# Mutating a minibinder against a Hymenobacter STAS/SEC14 domain-containing protein

Target sequence: MEELRCLLNSPGLRVSYDVPNSWLYAQWRGTHDAASIKMHADGIATCLAAQPCSKILSDHSELTSSWYGMAPWISGHYFDRLATLGVAYFAWVHTAGYHDRVTIERACFLLDCPVVAIFSDVASAYDWLQRCPGKNSRLGWAQQKASPIA

Starting binder sequence: SLKVREIPVSDPNVTFIVGEEHPERVMIIVKVPGGIIFKGARLEHLDKLRELVPEETYREIVRKHLEYLAEL

Structure prediction before any mutation:
Amino acid sequence: MEELRCLLNSPGLRVSYDVPNSWLYAQWRGTHDAASIKMHADGIATCLAAQPCSKILSDHSELTSSWYGMAPWISGHYFDRLATLGVAYFAWVHTAGYHDRVTIERACFLLDCPVVAIFSDVASAYDWLQRCPGKNSRLGWAQQKASPIA
Amino acid sequence: SLKVREIPVSDPNVTFIVGEEHPERVMIIVKVPGGIIFKGARLEHLDKLRELVPEETYREIVRKHLEYLAEL
Repeated sequence: MEELRCLLNSPGLRVSYDVPNSWLYAQWRGTHDAASIKMHADGIATCLAAQPCSKILSDHSELTSSWYGMAPWISGHYFDRLATLGVAYFAWVHTAGYHDRVTIERACFLLDCPVVAIFSDVASAYDWLQRCPGKNSRLGWAQQKASPIA
Repeated sequence: SLKVREIPVSDPNVTFIVGEEHPERVMIIVKVPGGIIFKGARLEHLDKLRELVPEETYREIVRKHLEYLAEL
């Protein structure tokens, strides 16, 4: 039984739709330069156009390279584009010692939407996203949602 | 390049940051289990911070932001 529906699969990025949770699961892998990051970000945007959802779990735990110096592009293009496509909540998973945290923090200062959270493991990101508003698997009246404050 | 200032708040799980060259922009950083939430906002949208912090923390943030703006 397929819980994840693959939307895009390349050596550097796999994007799946998590059917029960109605969100995108983006698995970044290997080494990327700035051009590769931007190209794969276009791929994610294409996936969102085909499968609209308000939540992304972006898993960077398998990355072997850095998004260093990209804070203006992350906030001014990447997240702004995701927000325009309907993303409200973005969970970012990285391993301990990953240097991109400073870049991400600086990018988030420039950002009104989505709400961005950084986690050290997928399970914590998963749990947080499940608590975020916008899980619409049934009629809205059946959902009692609280703001996803930890 | 982007210059910011941290303004102390009472809640130990919340960091409040304001822009020095862009004082109308703020960010909060909220500690959560296994992670950290970032929420930026412009002055006209500060109400968006309410969903991420307790009401008493939100009121403190608004007050201290106004105090910061008054010092400029």

The target was a STAS/SEC14 domain-containing protein from an unclassified Hymenobacter, possibly a single domain of it. The site comprised a helix bearing E105, C108 and F109, a loop from L110 to D112, and a strand from V115 to F119, with Y89, S120 and W128 nearby. The binder had 72 residues, so every higher residue number belongs to the target. Its fourth strand paired with the target strand, while its other strands lay against F109.

All structures and binding outcomes here were computed, and none was measured. Each candidate was made from the current lead, initially the starting binder, and compared with it.

## I37Y

Binder I37, in the fourth strand, packed against target A117 and W128. With I37Y, predicted binding was essentially unaffected, and the mutation was not kept. The tyrosine preserved those contacts and reached V115, suggesting that this hydrophobic patch had room for a ring but gained little from one.

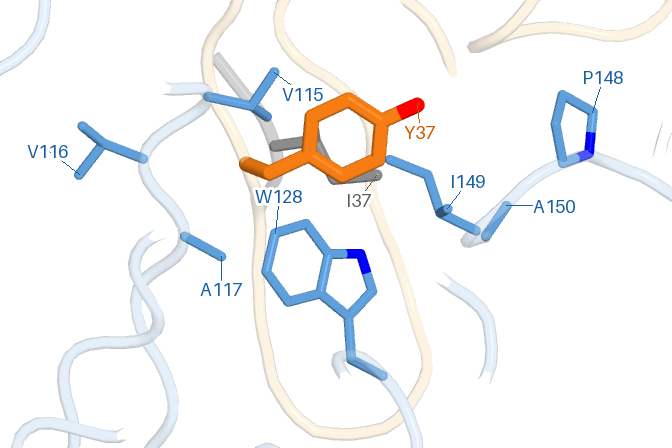
I37Y near target V115, A117 and W128, with the old side chain gray, the new one orange and target residues blue. These views use one predicted model apiece and draw its polar contacts as dashes; some don't hold up in repeat predictions, and the text doesn't count them.

## G19S, G40R and E51L

Binder G19 grazed target F109, G40 lay lightly against C108, F109, L111 and D112, and E51 skimmed Y89 and I149. Under these mutations, predicted affinity fell sharply, and the lead stood. S19 packed on F109, and R40 hydrogen-bonded to the backbone of C108 and L111, while L51 made no lasting contact. Binder K39 lost its hydrogen bond to D112, so the bulky arginine may have disturbed its neighbor, although no mutation was isolated.

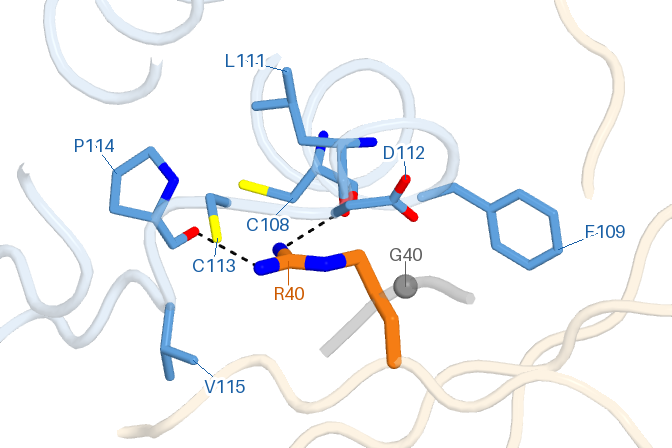
G40R beside target C108, F109, L111 and D112.

## I37E

This candidate placed a charge at I37, the binder's contact with target A117 and W128. It was predicted to bind far less readily and was discarded. Glutamate touched the same residues as tyrosine had, but the backbone hydrogen bond between binder G34 and target S120 disappeared. A carboxylate probably paid heavily for shedding water against this nonpolar patch.

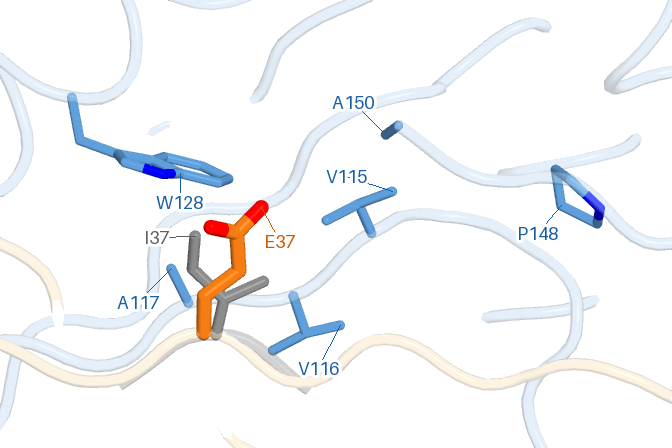
I37E near target V115, A117 and W128.

## R25L, I36P and R50A

Binder R25 packed on target F109 and L110, hydrogen-bonded to their backbone and formed a salt bridge with D112. I36 touched R101 and paired with the backbone of I118, whereas R50 had no lasting contact. Following these mutations, the modelled complex was much less stable, and the candidate was dropped. No reliable pose emerged. Leucine cannot make arginine's polar bonds, and proline lacks the amide hydrogen used in strand pairing, so either could have been responsible.

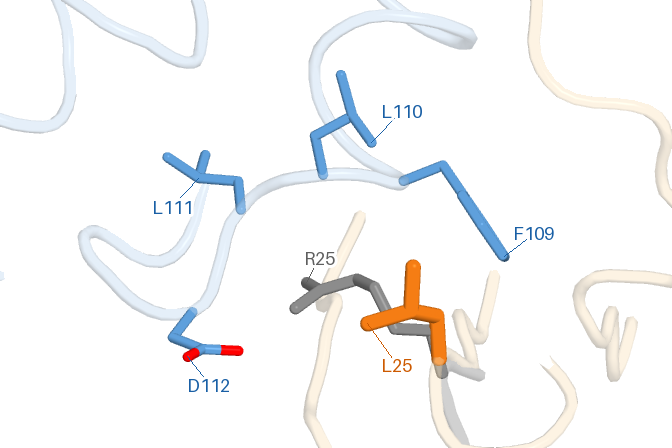
R25L laid onto the earlier design's pose, beside target F109, L110 and D112.

## M27F, F38N and L52F

Binder M27 packed on target C108 and F109. F38 lay against E105, C108 and I118 while pairing with the V116 backbone, and helical L52 touched I149. Predicted binding suffered with this combination, which was set aside. F27 shifted to F109 and L110, F52 reached V115, and the salt bridge from R25 to D112 broke. N38 kept the backbone bond but packed only on C108, plausibly too small and polar a replacement for the ring.

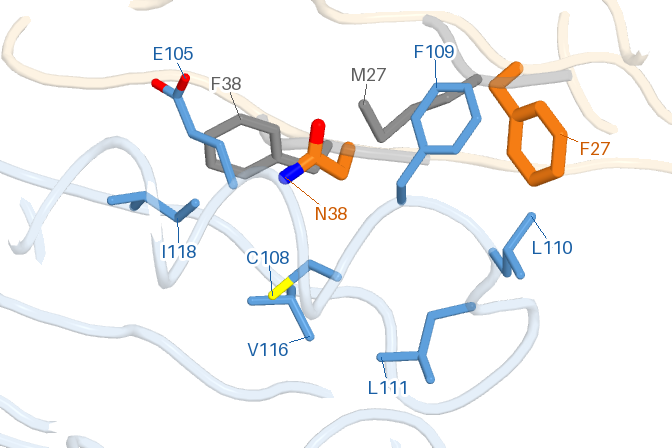
F38N and M27F near target E105, C108, F109, L110 and I118.

## R25Y, V32S and V53G

Binder R25 held target F109, L110 and D112, V32 packed on F119 and A150, and V53 had no persistent partner. Under these mutations, computed affinity dropped steeply, leaving the lead unchanged. The binder could not be placed with confidence. Losing arginine's charge or valine's nonpolar surface may have mattered, as may the added flexibility of glycine.

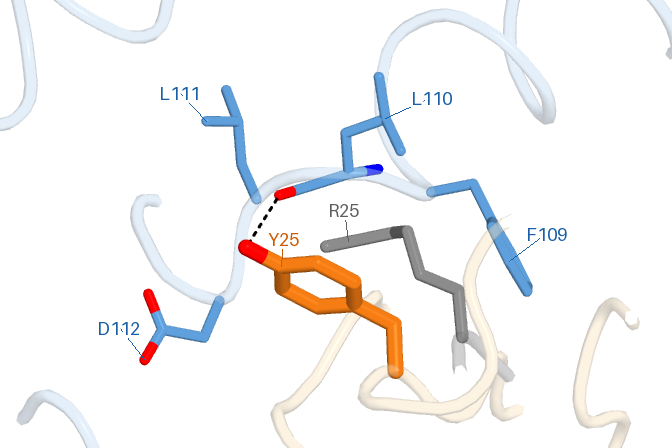
R25Y near target F109, L110 and D112.

## L52F

In the binder's first helix, L52 touched target I149. Carrying L52F alone, the binder was predicted to bind more readily and became the current lead. Phenylalanine kept I149 and added V115, apparently spanning a gap that leucine could not. This also suggested that M27F or F38N had caused the earlier combination's decline.

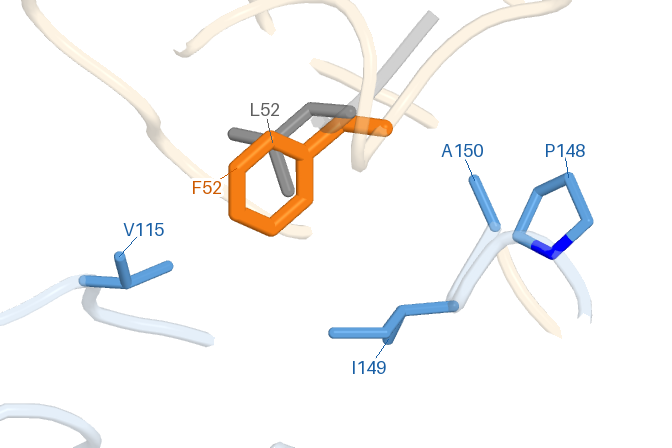
L52F near target V115 and I149.

## F38E and E51F

In the new lead, binder F38 packed on target I104, E105, C108 and I118. E51 hydrogen-bonded to Y89 and touched P133 and I149. Following these mutations, the modelled complex was less stable, and neither was kept. E38 brought its negative charge close to E105, while F51 merely brushed K145. Repulsion was a likely contributor, though the lost bonds to Y89 and from G34 to S120 could also have counted.

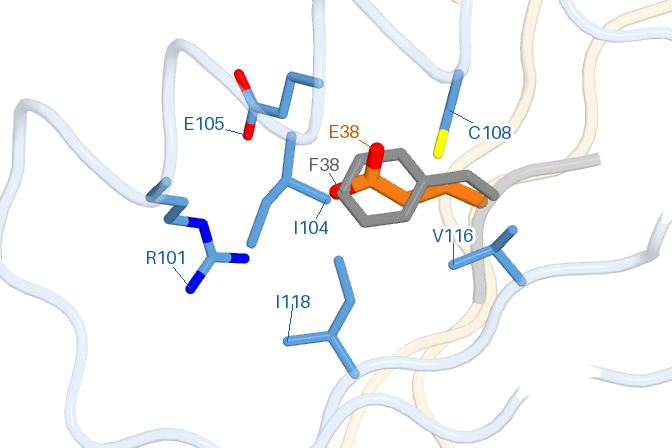
F38E among target I104, E105, C108 and I118.

## F38L and V53I

Binder F38 sat between the target's helix and strand, touching I104, E105, C108 and I118, while loop residue V53 made no regular contact. With this pair, predicted binding improved, and both mutations entered the lead. L38 retained E105, C108 and the V116 backbone bond, and I53 remained without a partner. Leucine may have fitted more comfortably, but the contacts did not explain the gain or show which mutation produced it.

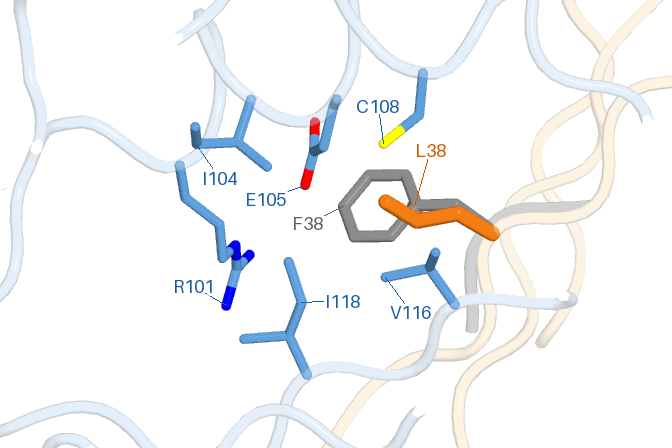
F38L among target E105, C108, V116 and I118.

## G19D and H22N

Binder G19 only grazed target F109, and H22, in a loop, packed on L110. Under these mutations, predicted affinity went far down, so the lead stood. D19 pressed against F109, and N22 lost L110. Binder R25 gave up its bonds to L110 and D112, although K39 gained a salt bridge to D112. A carboxylate against an aromatic ring, or the disruption around R25, may have been costly.

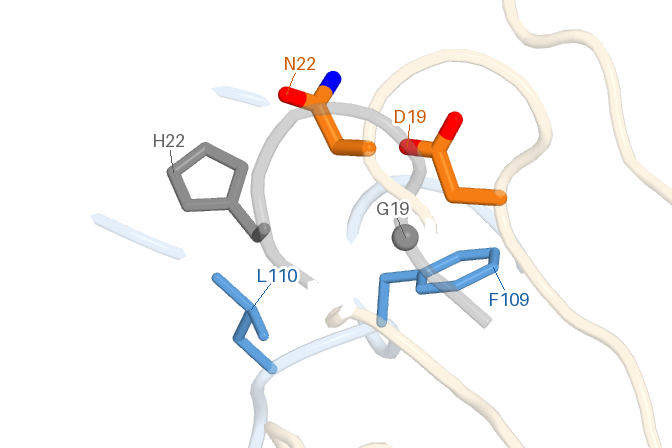
G19D and H22N near target F109 and L110.

## L2V, I17N and G40S

Binder L2 and I17 packed on target F109, while G40 lay lightly against F109, L111 and D112. Bearing these mutations, the binder was expected to bind more readily and became the current lead. V2 touched both F109 and L110, and N17 largely withdrew. S40 packed on F109 and hydrogen-bonded to its backbone, while R25 lost its bond to L110. A small hydroxyl plausibly suited the exposed backbone at the helix end, but the gain belonged to the set.

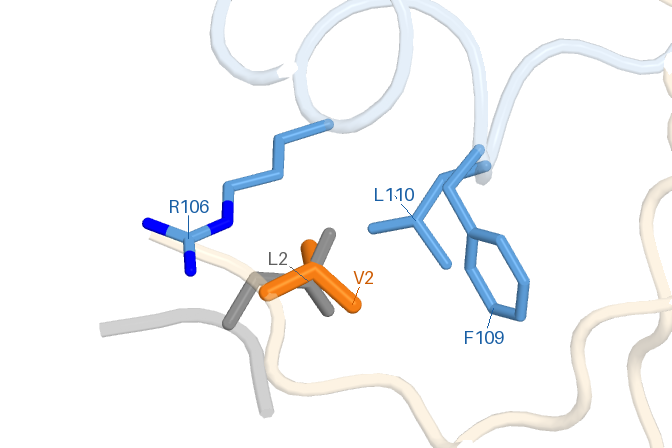
L2V near target R106, F109 and L110.

## N17E and I29M

Binder N17 scarcely reached target F109, and I29 packed on E105. Following these mutations, the modelled complex was about equally stable, and the lead was retained. E17 formed a salt bridge with R106, and M29 kept the E105 contact. Surface salt bridges often barely repay the cost of displacing water, which may explain the lack of gain.

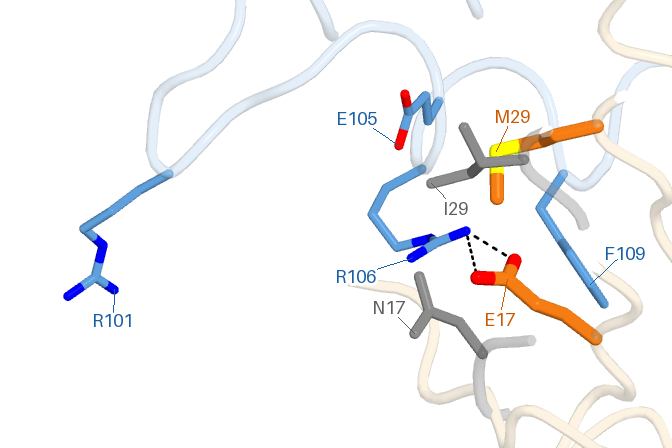
I29M and N17E near target E105, R106 and F109.

## L38E

Binder L38 packed on target E105 and C108 and paired with V116. With L38E, predicted binding suffered greatly, and the mutation was rejected. The backbone pairing with V116 survived, but C108 packing and a hydrogen bond from G34 to S120 were lost. Glutamate again sat close to E105, this time as the only change, supporting the inference that negative charge was unsuitable here.

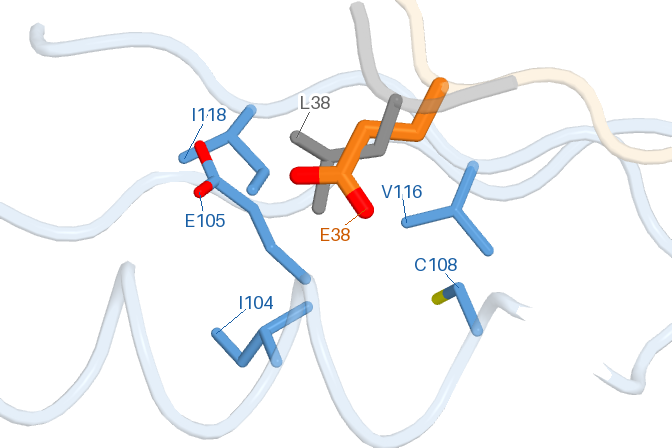
L38E near target E105, C108 and V116.

## L38A

This mutation shortened binder L38, which rested on target E105 and C108, to a methyl group. Computed affinity went down, though less than with glutamate, and leucine stayed. A38 kept only the V116 backbone bond, and G34 lost a bond to S120. New hydrogen bonds from binder S40 to C108 and L111 did not compensate, suggesting that the space needed nonpolar bulk.

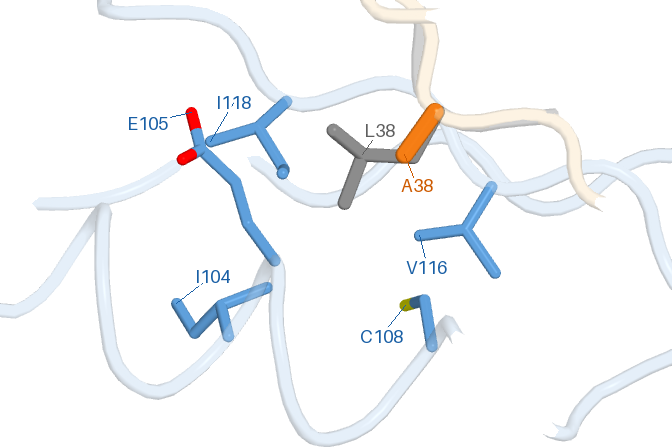
L38A near target E105, C108 and V116.

## L38I, S40N and F52I

Binder L38 touched target E105 and C108, S40 held F109, and F52 packed on V115. So mutated, the binder was predicted to bind much less readily and was discarded. I38 lost C108, and I52 traded V115 for I149. N40 bonded to the backbone of C108 and L111, while R25 and K39 lost their bonds to F109 and D112. Side-chain shape may have mattered as much as hydrophobicity, although the effects could not be separated.

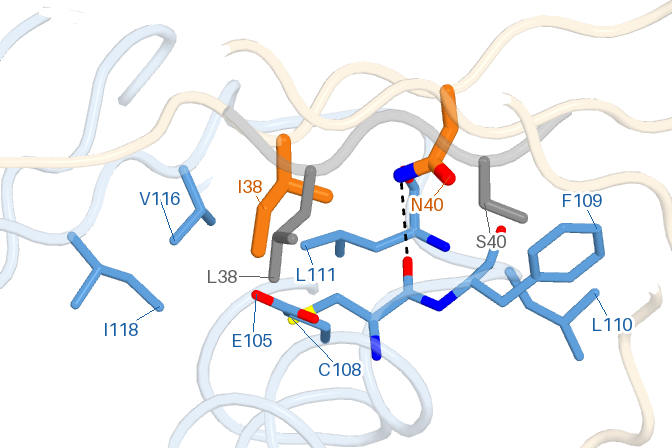
L38I and S40N near target E105, C108, F109 and L111.

## S1W, G34I and I37Y

Binder S1 had no stable contact, G34 hydrogen-bonded through its backbone to target S120, and I37 packed on W128. Following these mutations, the modelled complex was far less stable, and the lead stood. W1 reached V102, T103 and R106, and Y37 touched A117 and W128. I34 packed on F119, displacing V32, but lost the S120 bonds. Since I37Y had been neutral earlier, suspicion fell on the other mutations, particularly G34I, as glycine permits loop conformations that isoleucine resists.

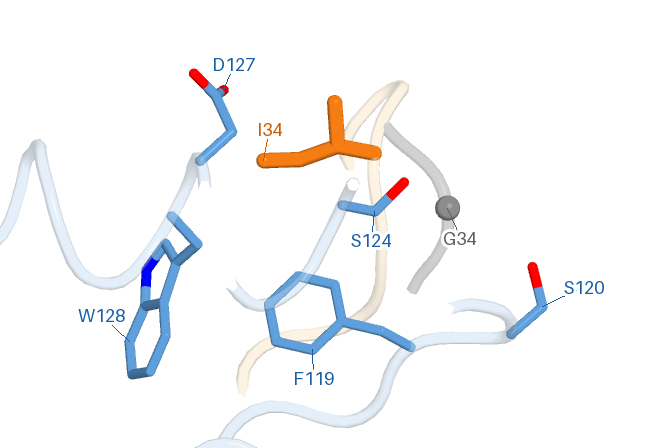
G34I near target F119, S120 and W128.

## I37E and S40D

Binder I37 rested on target W128, and S40 donated a hydrogen bond to the F109 backbone. With both made acidic, predicted binding deteriorated severely, and the candidate was dropped. The modelling yielded no trustworthy pose. I37E had already been damaging alone, and aspartate, normally unable to donate serine's hydrogen bond, may have added repulsion near D112.

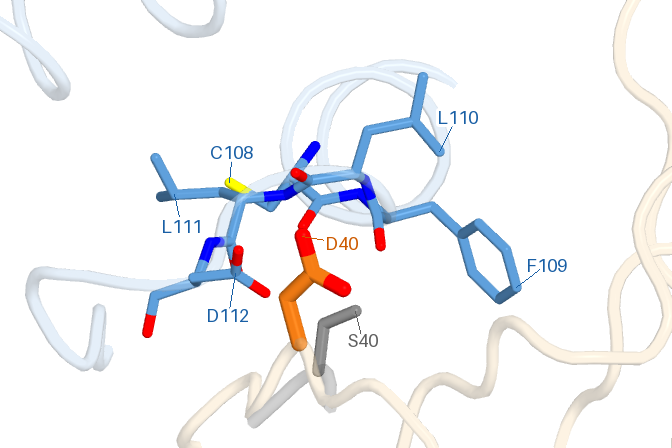
S40D laid onto the earlier design's pose, near target F109, L111 and D112.

## V18P, P33A and E51Q

Binder V18 brushed target F109, P33 skimmed F119 and S124, and E51 packed on and hydrogen-bonded to Y89. Under these mutations, predicted affinity held roughly steady, and the lead was unchanged. P18 and A33 stayed peripheral. Q51 lost the Y89 bond, while F52 regained I149 and S40 bonded to L111. The Y89 bond therefore seemed dispensable, or at least replaceable.

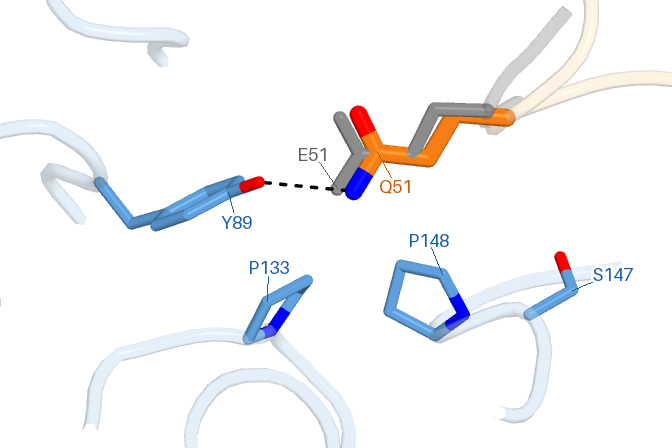
E51Q near target Y89, S147 and P148.

## R25F, L38A and K39W

Binder R25 engaged target F109, L110 and D112, L38 packed on E105 and C108, and K39 hydrogen-bonded to the D112 backbone. With these mutations, the binder was expected to bind far less readily and was not kept. F25 touched only L110, A38 lost its packing, and W39 lay on V115. The decline exceeded that of L38A alone, suggesting that aromatic rings could not replace the polar bonds around D112.

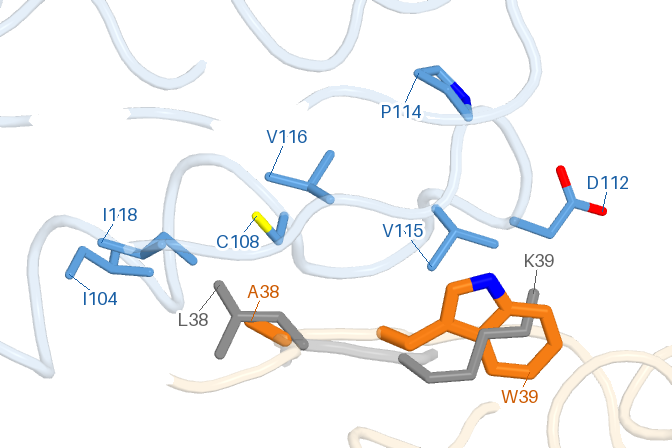
L38A and K39W near target C108, D112, V115 and V116.

## The final design

The best design carried L2V, I17N, F38L, G40S, L52F and V53I. It was predicted to bind far better than the starting binder, with a confidently modelled interface.

Final binder sequence: SVKVREIPVSDPNVTFNVGEEHPERVMIIVKVPGGIILKSARLEHLDKLREFIPEETYREIVRKHLEYLAEL

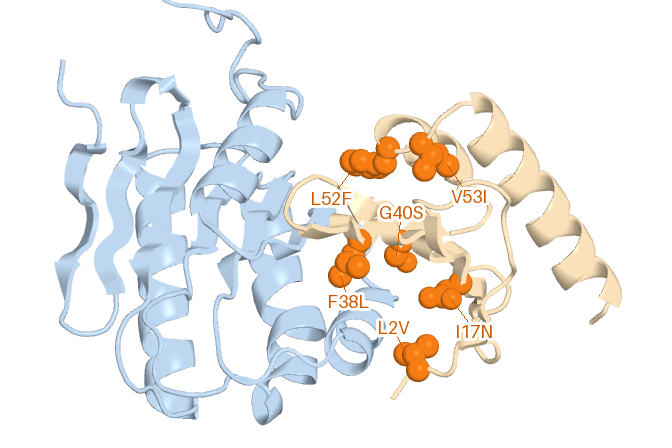
The final complex, with the target pale blue, the binder pale orange and side chains that differ from the start as orange spheres.

## What the target wanted from a binder

The predictions favored a binder strand paired with the target's, with backbone bonds from positions 38, 36 and 34 to V116, I118 and S120. Glycine at 34 and the absence of proline at 36 appeared to protect this pairing, although both were tested only in combinations.

Along that strand, position 37 favored isoleucine or tyrosine against W128, and position 38 a substantial hydrophobic side chain against C108, with leucine in the best design. Glutamate at either position, or alanine at 38, weakened predicted binding on its own. Phenylalanine at 52, reaching V115, was the only mutation shown to help in isolation.

Around target F109 and L110, the favored arrangement used packing from V2, V4, H22 and M27, with R25 and K39 bonding to D112 and a small serine at 40. Every candidate that replaced R25, or put arginine, asparagine or aspartate at 40, fared much worse in the predictions, though always alongside other mutations. Overall, the predictions favored preserving these polar bonds and keeping acids away from the nonpolar patches and E105, while extra contacts alone were a poor guide to improvement.